# Design review: a minibinder for a clostridial DUF1819 protein

Target, a DUF1819 family protein from Clostridia: MRIVGLDRFLKGEWLDKTMEIASNESDISLIRETLEEYLKQEIPGDITRRKARDKLMAIWVNIPEELECIKSEAIILSNKVFNQERLLLHWTMMFAVYPIFRDISTIIGAITDFQDDVTLSLVEKRIYEIWGERSTVKYAVQKIMSSMVDWQVLERRGNGKFKKKTPIKIENTSLKLLYLKAYLSVNNKDYIEFFKANNIKSVFPFEIQYKMEDFALSDEFALVKMGSDVAISLA

Starting binder, 79 residues long: MNSREKAAVLKRILDALVMELVDRAQGMLKIKAKIKRGEATGAERQRLKELQEESDRVKAAWYYFKPFYDREMAKIAAQ

Modelled complex:
Amino acid sequence: MRIVGLDRFLKGEWLDKTMEIASNESDISLIRETLEEYLKQEIPGDITRRKARDKLMAIWVNIPEELECIKSEAIILSNKVFNQERLLLHWTMMFAVYPIFRDISTIIGAITDFQDDVTLSLVEKRIYEIWGERSTVKYAVQKIMSSMVDWQVLERRGNGKFKKKTPIKIENTSLKLLYLKAYLSVNNKDYIEFFKANNIKSVFPFEIQYKMEDFALSDEFALVKMGSDVAISLA
Amino acid sequence: MNSREKAAVLKRILDALVMELVDRAQGMLKIKAKIKRGEATGAERQRLKELQEESDRVKAAWYYFKPFYDREMAKIAAQ
Repeated sequence: MRIVGLDRFLKGEWLDKTMEIASNESDISLIRETLEEYLKQEIPGDITRRKARDKLMAIWVNIPEELECIKSEAIILSNKVFNQERLLLHWTMMFAVYPIFRDISTIIGAITDFQDDVTLSLVEKRIYEIWGERSTVKYAVQKIMSSMVDWQVLERRGNGKFKKKTPIKIENTSLKLLYLKAYLSVNNKDYIEFFKANNIKSVFPFEIQYKMEDFALSDEFALVKMGSDVAISLA
Repeated sequence: MNSREKAAVLKRILDALVMELVDRAQGMLKIKAKIKRGEATGAERQRLKELQEESDRVKAAWYYFKPFYDREMAKIAAQ
């Protein structure tokens, strides 16, 4: 039975602080201590605090080796991006580390292609088809969507009722490319058609438009002709 | 030319440069695949070097023209 993993409310400020600590320190024990001390001001209960801390560490610090290049680039970008586009850095890491987050993001993205309204029960119904109907899965959906309200990408409209807020437009090319690398990595793909890259459902809550020059000028990607179509390939 | 006309010409130049990069990247990827398999000839390794140098010059040209396009677009937006 797959481990759900991400089942805690994570405030956006906590994600930002974790990213900041990780960008300025490499000793994992010291990062954990610094983060714990910060969270004492935010979360009074020891158990709740340490569970939130452990999720934050898993997102930004204790990541699988295959994700280290993505993390390193995200840390570099964290020192260059200071507007609402910063949320994409956290989104990329959560997407890369937690399958449940990928699936919930994709489900919400698919629903909100057709309507701005999204309900807890509709997301739960769709996620149960993938993960099974379990209390831990139900709890994770609730906590992740509550976090999305704090991140201001969903608006709470009633009990279990949400509305998608105006998408965050991503103009920074390096951010767009970082997200695509994570997408390709977690899907075990070496390429994607240019049209499909501009139609990724899990891009919620962002508005990302890829241009051919984003890849043609990059050292990390190449554009290749595939019949009548163009594909984006890792170089 | 007015700003709209200048922007249109610059856009065509930038788009053409992107297509030059696409063509050379495709050629480079084919040769890199052969090198990875141990099947590349000396001529193919030399061609890869030439494609890289050509690609670098095309990128430099793109970066040369981009600011001119951006300035004309800014003038249009200020109207």

The site lay near the target's C-terminus. It comprised a helical stretch (Met212, Glu213, Phe215, Ala216, Leu217), a loop (Ser218, Asp219) and strand residues (Phe221, Leu223, Val224, Lys225, Val230). Throughout, residues numbered above 200 belong to the target, and all others to the binder.

All structures and binding effects described here were computed, and none was measured.

## 1. Val18 to Ile, Met19 to Glu, Ala25 to Lys

The first round made three swaps in the binder's first helix: Val18 to Ile, Met19 to Glu and Ala25 to Lys. The starting design had no reliable placement on the target, so the old residues had no contacts to assign.

The variant was predicted to engage the target more strongly than the start did, and it became the best design so far. Ile18 packed against Glu213, Ala216 and Leu217, Glu19 formed a salt bridge with Lys225, and Lys25 hydrogen-bonded to the backbone of Ala216 and Ser218. Lysine plausibly suited that spot because it can reach the free carbonyls at the end of a helix, though the gain belonged to the swaps as a group.

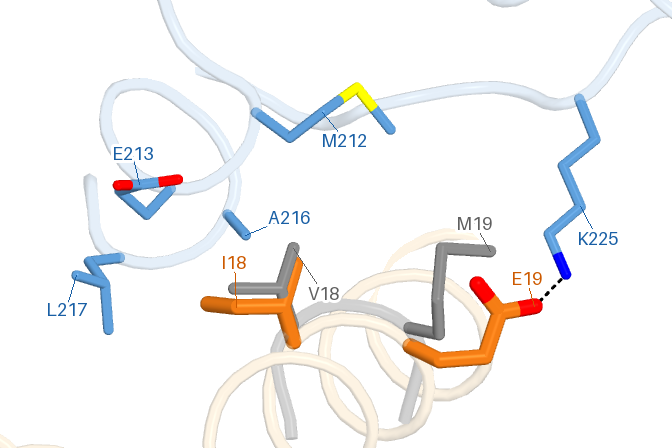
Val18 to Ile and Met19 to Glu, with old side chains in gray, new ones in orange, and target residues Met212, Glu213, Ala216, Leu217 and Lys225 in blue. These views use one predicted model apiece and draw its polar contacts as dashes; the discussion ignores those that don't recur across predictions.

## 2. Ile18 to Val

Swapping Ile18 to Val took a methyl group from the residue resting on Glu213, Ala216 and Leu217.

With valine in place, predicted binding stayed about level, and the best design so far kept Ile18. Val18 lay against Met212 and Glu213, suggesting that either branched hydrophobic residue could find packing along the target helix.

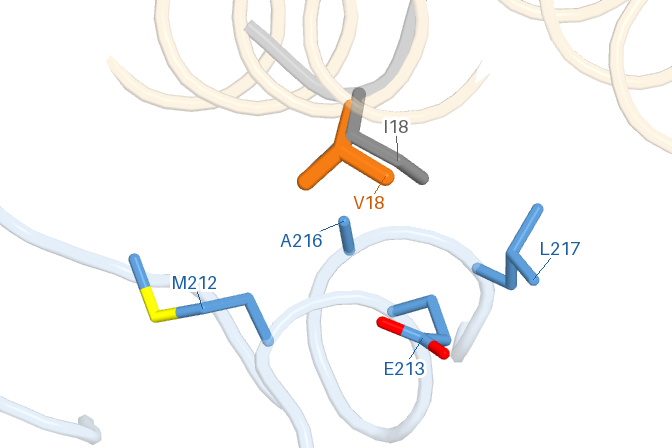
Ile18 to Val beside target residues Met212, Glu213, Ala216 and Leu217.

## 3. Gln26 to Phe, Gly27 to Gln, Ser55 to Tyr

This round swapped Gln26 to Phe and Gly27 to Gln in the first helix, and Ser55 to Tyr in the second. Gln26 had packed against Val224, while the other two had no consistent contact with the target.

The binder's modelled hold loosened, and the swaps were dropped. No dependable complex emerged. Every swap added bulk, which the surrounding side chains may not have accommodated, but none could be singled out.

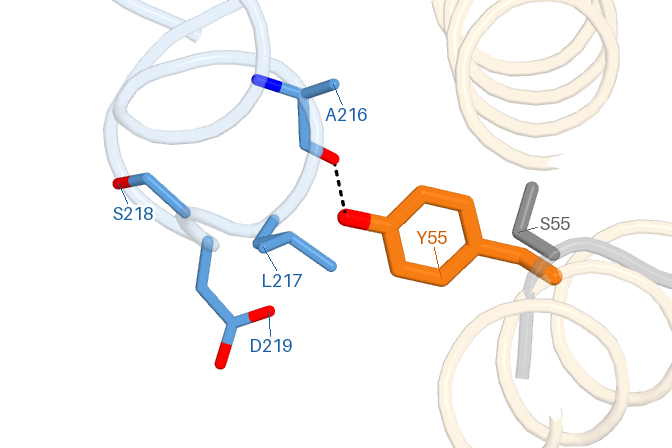
Ser55 to Tyr near target residues Ala216, Leu217, Ser218 and Asp219.

## 4. Ile18 to Val, Gln26 to Phe, Ser55 to Tyr

Here Ile18 to Val accompanied Gln26 to Phe and Ser55 to Tyr. Ile18 had touched Glu213, Ala216 and Leu217, Gln26 had touched Val224, and Ser55 had no regular partner.

This variant was predicted to engage the target far less strongly than the best design so far, and it was set aside with its position unresolved. Since Val18 alone had been roughly neutral, the aromatic pair seemed a poor fit in this particular background.

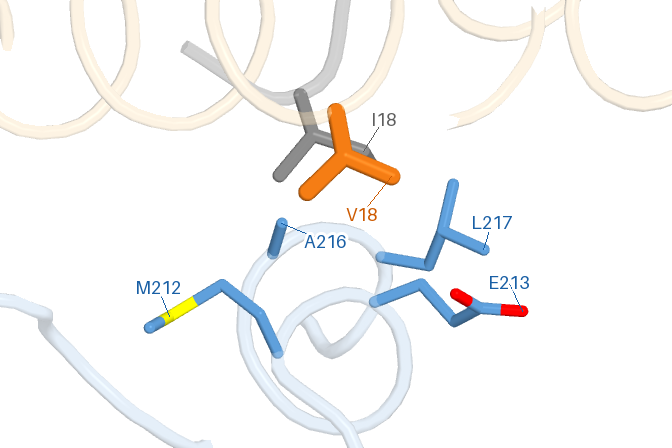
Ile18 to Val, shown with target residues Met212, Glu213, Ala216 and Leu217.

## 5. Trp62 to Arg

Trp62, in the second helix, had leaned on Glu213 and Leu217. This round swapped it to Arg.

With arginine in place, computed binding fell sharply, so Trp62 stayed. The binder no longer settled into a credible position. Although arginine could in principle pair with Glu213, the broad indole ring probably mattered more as a nonpolar cover for Leu217.

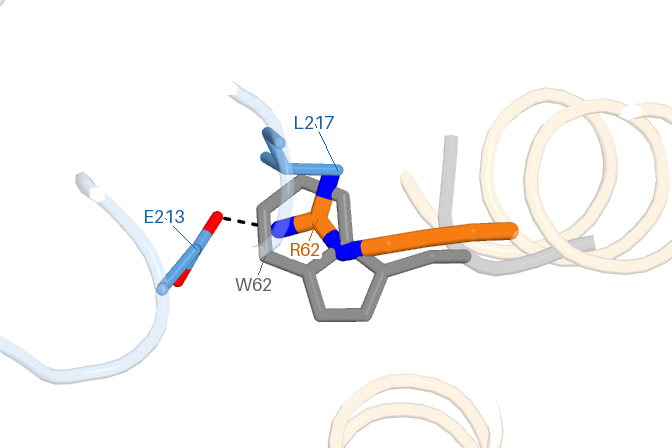
Trp62 to Arg next to target residues Glu213 and Leu217.

## 6. Lys59 to Tyr

The swap of Lys59 to Tyr, also in the second helix, replaced a residue that packed against Leu217 and formed a salt bridge with Asp219.

The predicted hold loosened greatly, and Lys59 was retained. The variant could not be placed reliably. Tyrosine lacks both the positive charge that complemented Asp219 and the flexible chain that lay along Leu217, and either loss could have mattered.

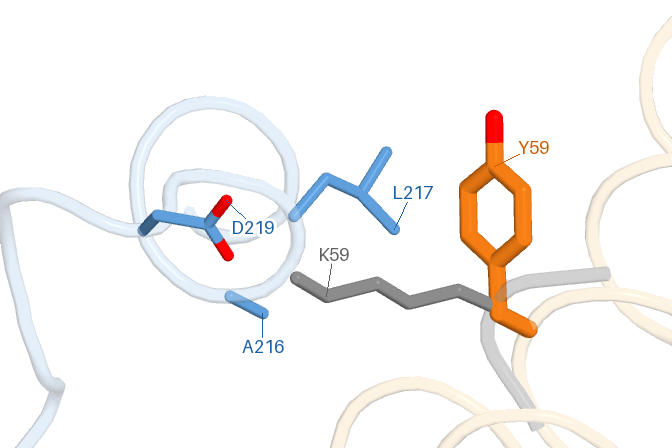
Lys59 to Tyr with target residues Ala216, Leu217 and Asp219.

## 7. Arg24 to Lys, Gln26 to Phe, Ser55 to Tyr

Arg24 to Lys, in the first helix, was combined with Gln26 to Phe and Ser55 to Tyr. Of the old residues, only Gln26 had a lasting target contact, with Val224.

The variant was expected to engage the target less strongly than the best design so far, and it was not kept. Its placement was again uncertain. A conservative swap at position 24 evidently did not make this background receptive to the two rings.

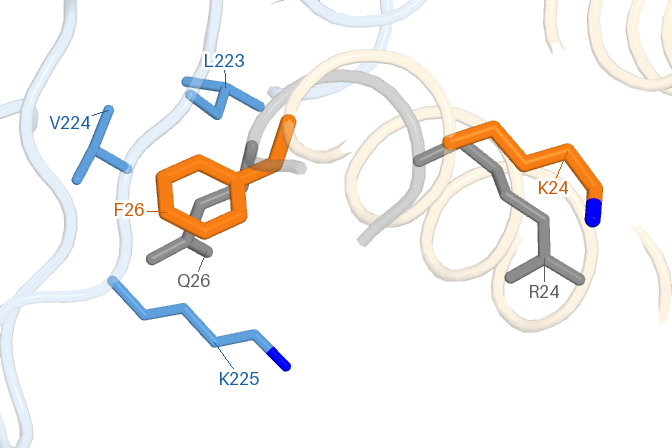
Gln26 to Phe and Arg24 to Lys, with target residues Leu223, Val224 and Lys225.

## 8. Ile18 to Val, Lys30 to Glu, Tyr63 to Met

The swaps were Ile18 to Val and Lys30 to Glu in the first helix, and Tyr63 to Met in the second. Ile18 had sat on the target helix, Lys30 had no stable partner on the target, and Tyr63 had only grazed Leu217.

With these in place, predicted binding fell, and none was carried forward. There was no trustworthy complex to inspect, and the old contacts did not explain the loss. The charge reversal or the missing ring may have acted indirectly.

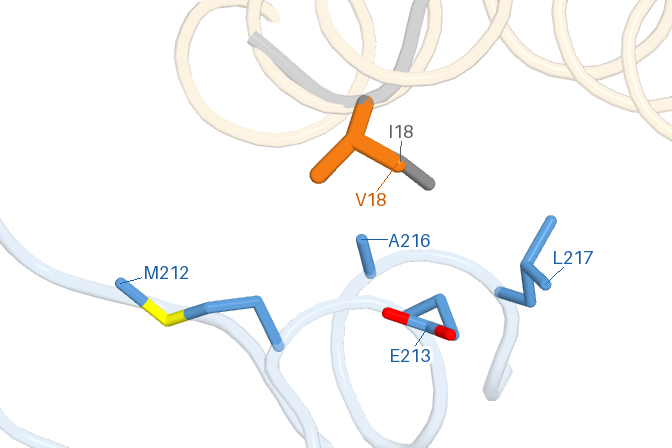
Ile18 to Val against target residues Met212, Glu213, Ala216 and Leu217.

## 9. Ile18 to Thr, Leu21 to Glu, Gln26 to Glu

This round swapped Ile18 to Thr, Leu21 to Glu and Gln26 to Glu, all in the first helix. Ile18 and Leu21 had both packed against Ala216, with Ile18 also reaching Glu213 and Leu217. Gln26 had rested on Val224.

The modelled hold loosened markedly, and the variant was discarded without a defined binding position. Polar groups are costly to bury against nonpolar surface, and the added negative charge may also have been unwelcome near Glu213 and Asp219.

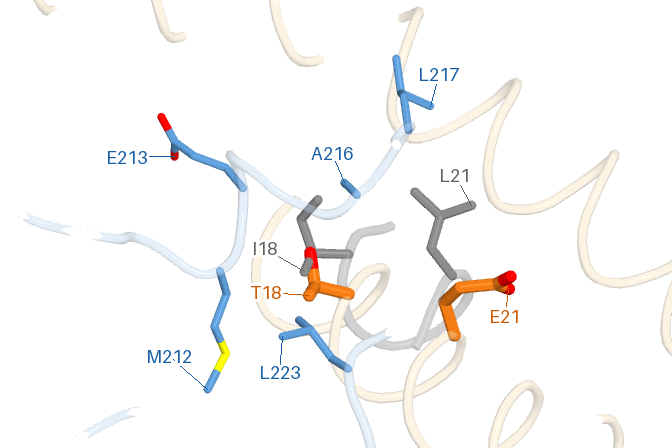
Ile18 to Thr and Leu21 to Glu near target residues Met212, Glu213, Ala216, Leu217 and Leu223.

## 10. Glu19 to Gln, Leu29 to Gln, Lys59 to Arg

Glu19 to Gln and Leu29 to Gln in the first helix came with Lys59 to Arg in the second. Glu19 had paired with Lys225, Leu29 had brushed Ala222, Val224 and Ser233, and Lys59 had met Leu217 and Asp219.

The variant was predicted to engage the target about as strongly as the best design so far, which remained in place. Gln19 made no persistent contact, Gln29 packed against Val224, and Arg59 kept the salt bridge to Asp219 but not the packing on Leu217. Elsewhere, Leu21 gained Leu217, Val22 gained Met212 and Lys25 packed against Ala216, while Asp23 lost its bridge to Lys225 and Trp62 left Glu213. The bridges to Lys225 thus looked dispensable, though new packing may have offset their loss.

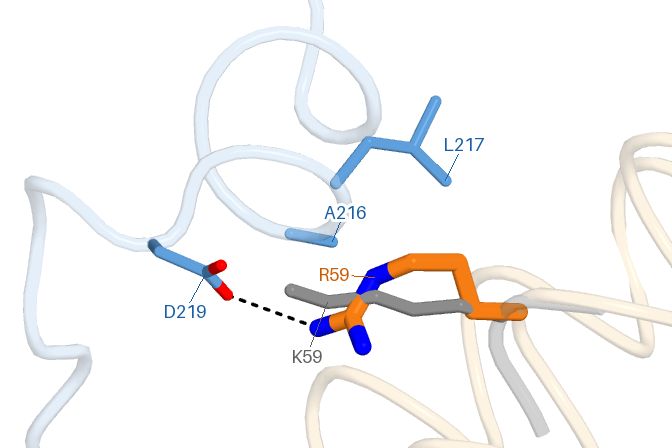
Lys59 to Arg beside target residues Ala216, Leu217 and Asp219.

## 11. Glu19 to Gln, Leu21 to Phe, Lys25 to Met

The first helix received Glu19 to Gln, Leu21 to Phe and Lys25 to Met. The old residues had supplied, respectively, the bridge to Lys225, packing against Ala216, and hydrogen bonds to the backbone of Ala216 and Ser218.

With these swaps in place, computed binding fell steeply, and they were dropped. No convincing arrangement was found. Gln19 had been tolerated in round 10, which pointed toward the other two: methionine cannot donate lysine's hydrogen bonds, and phenylalanine may have crowded Ala216.

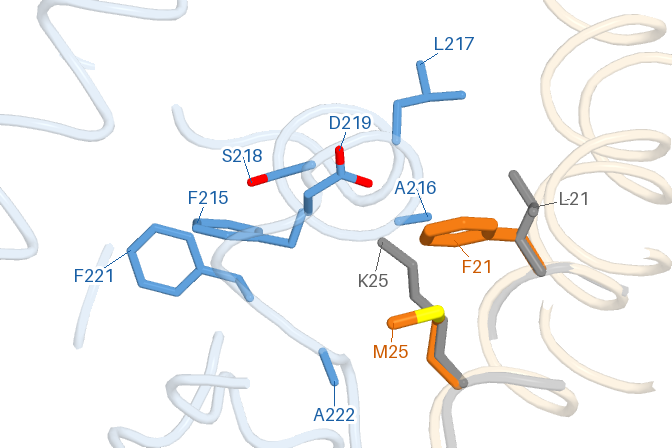
Lys25 to Met and Leu21 to Phe, laid onto the earlier design's pose, with target residues Phe215 through Asp219, Phe221 and Ala222.

## 12. Leu21 to Trp, Lys25 to Ala, Gln26 to Lys

This round swapped Leu21 to Trp, Lys25 to Ala and Gln26 to Lys. Leu21 had touched Ala216, Lys25 the backbone of Ala216 and Ser218, and Gln26 the side of Val224.

The predicted hold became much looser, and the variant, which had no reliable placement, was not kept. As in round 11, a large ring at position 21 coincided with loss of the amine at position 25. Either was a plausible cause, and Lys26 might also have been repelled by the target's Lys225.

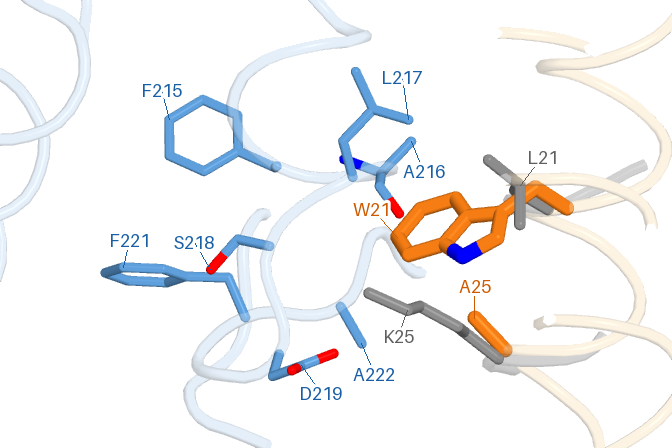
Lys25 to Ala and Leu21 to Trp, overlaid on the earlier design's pose, with target residues Phe215 through Asp219, Phe221 and Ala222.

## 13. Ile18 to Val, Leu29 to Ala, Ser55 to Tyr

Ile18 to Val was combined with Leu29 to Ala and Ser55 to Tyr. Ile18 had packed against Glu213, Ala216 and Leu217, Leu29 had skimmed Ala222, Val224 and Ser233, and Ser55 had no steady partner.

The variant was predicted to engage the target far more strongly than the best design so far, and it took over that role. Val18 packed against Met212 and Glu213, Ala29 made no consistent contact, and Tyr55 hydrogen-bonded to the backbone of Ala216. Lys25 exchanged its own hydrogen bond to Ala216 for packing there, while Leu21 gained Leu217 and Val22 gained Met212.

Val18 alone had changed little, so the gain probably involved the other swaps. Tyrosine could reach backbone that serine could not, and trimming position 29 may have let the binder seat itself to use that reach.

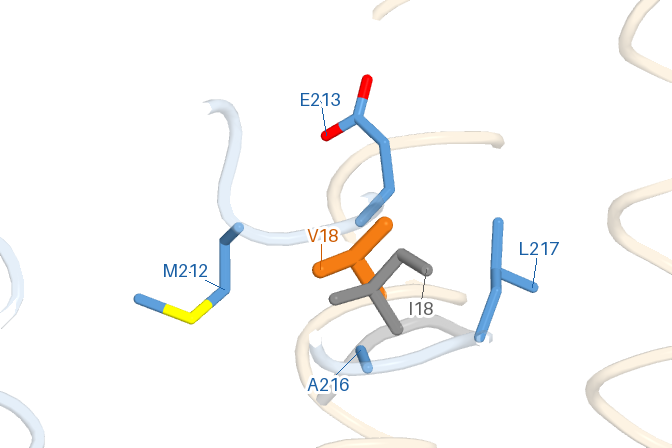
Ile18 to Val alongside target residues Met212, Glu213, Ala216 and Leu217.

## 14. Gln26 to Phe

Gln26 to Phe was now made alone. In the updated design, Gln26 had packed against Val224 and Lys225 and hydrogen-bonded to the backbone of Lys225.

With phenylalanine in place, predicted binding rose, giving a new best design so far. The ring lay across Leu223, Val224, Lys225 and Val230, and covering that largely nonpolar strand surface apparently outweighed the lost hydrogen bond. Lys25 gained a hydrogen bond to the backbone of Phe215, while the Asp23 bridge to Lys225 and the Trp62 contact with Glu213 disappeared.

This design differed from the round 4 variant only in having Ala29 instead of Leu29. The small residue was therefore decisive in that setting, perhaps by leaving room for Phe26 one helical turn away.

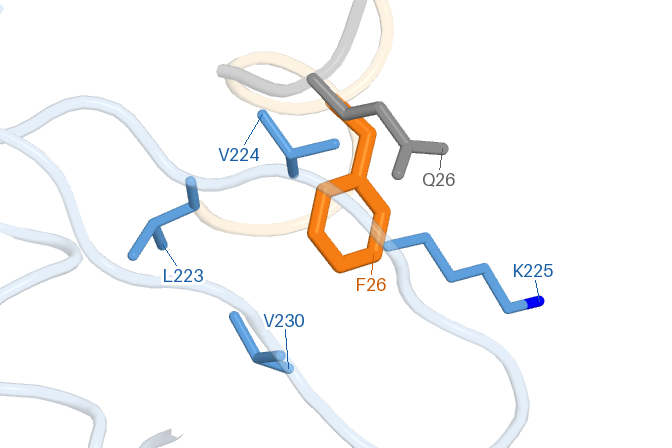
Gln26 to Phe with target residues Leu223, Val224, Lys225 and Val230.

## 15. Phe26 to Tyr, Ala29 to Ile, Tyr55 to Trp

This round swapped Phe26 to Tyr, Ala29 to Ile and Tyr55 to Trp. Phe26 had covered the strand patch, Ala29 had lightly touched Leu223 and Val224, and Tyr55 had bonded to the backbone of Ala216.

The modelled hold loosened drastically, and the swaps were dropped. The complex was no longer well defined. Tyr26 may have brought a hydroxyl onto nonpolar surface, Ile29 restored bulk, and Trp55 lacked tyrosine's hydroxyl, but their effects could not be separated.

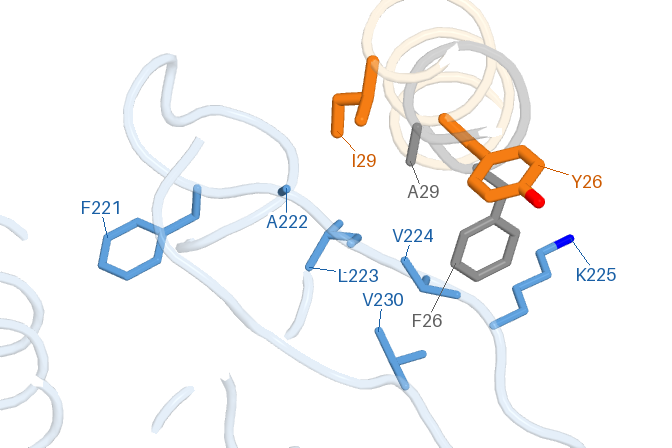
Phe26 to Tyr and Ala29 to Ile near target residues Phe221 through Lys225 and Val230.

## The resulting design

The best design overall came from round 14: MNSREKAAVLKRILDALVEELVDRKFGMAKIKAKIKRGEATGAERQRLKELQEEYDRVKAAWYYFKPFYDREMAKIAAQ

It carried Met19 to Glu, Ala25 to Lys, Gln26 to Phe, Leu29 to Ala and Ser55 to Tyr, with position 18 back at valine. Its interface was modelled with confidence, and its predicted binding was far stronger than that of the start.

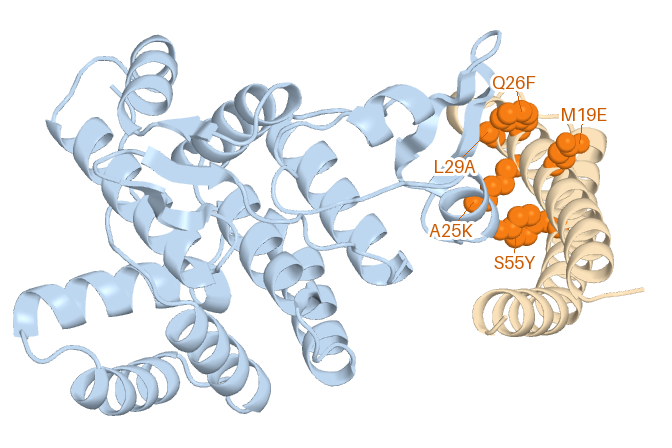
The whole final complex, with the target in pale blue, the binder in pale orange and side chains that differ from the start as orange spheres.

## What the predictions favored

The predictions favored nonpolar cover for the target's helix and strands. Val18 and Val22 met Met212, Leu21 met Ala216 and Leu217, and Trp62 covered Leu217. Phe26 spanned the patch from Leu223 to Val230, and it was favored with a small alanine at position 29.

Between those surfaces, the models favored long side chains that donate hydrogen bonds to exposed backbone. Lys25 reached Phe215, Ser218 and Phe221 while packing against Ala216 and Leu223, and Tyr55 reached Ala216. Lys59 bonded to the backbone of Leu217 and paired with Asp219, a salt bridge that arginine also made. Salt bridges to Lys225 appeared optional.

The clearest swaps to avoid were Trp62 to Arg, Lys59 to Tyr, and a return to Leu29 alongside Phe26 and Tyr55. On weaker evidence from combined swaps, the predictions also disfavored a polar residue at 18, an acid or large ring at 21, loss of Lys25, and joint enlargement of positions 26, 29 and 55 beyond Phe, Ala and Tyr.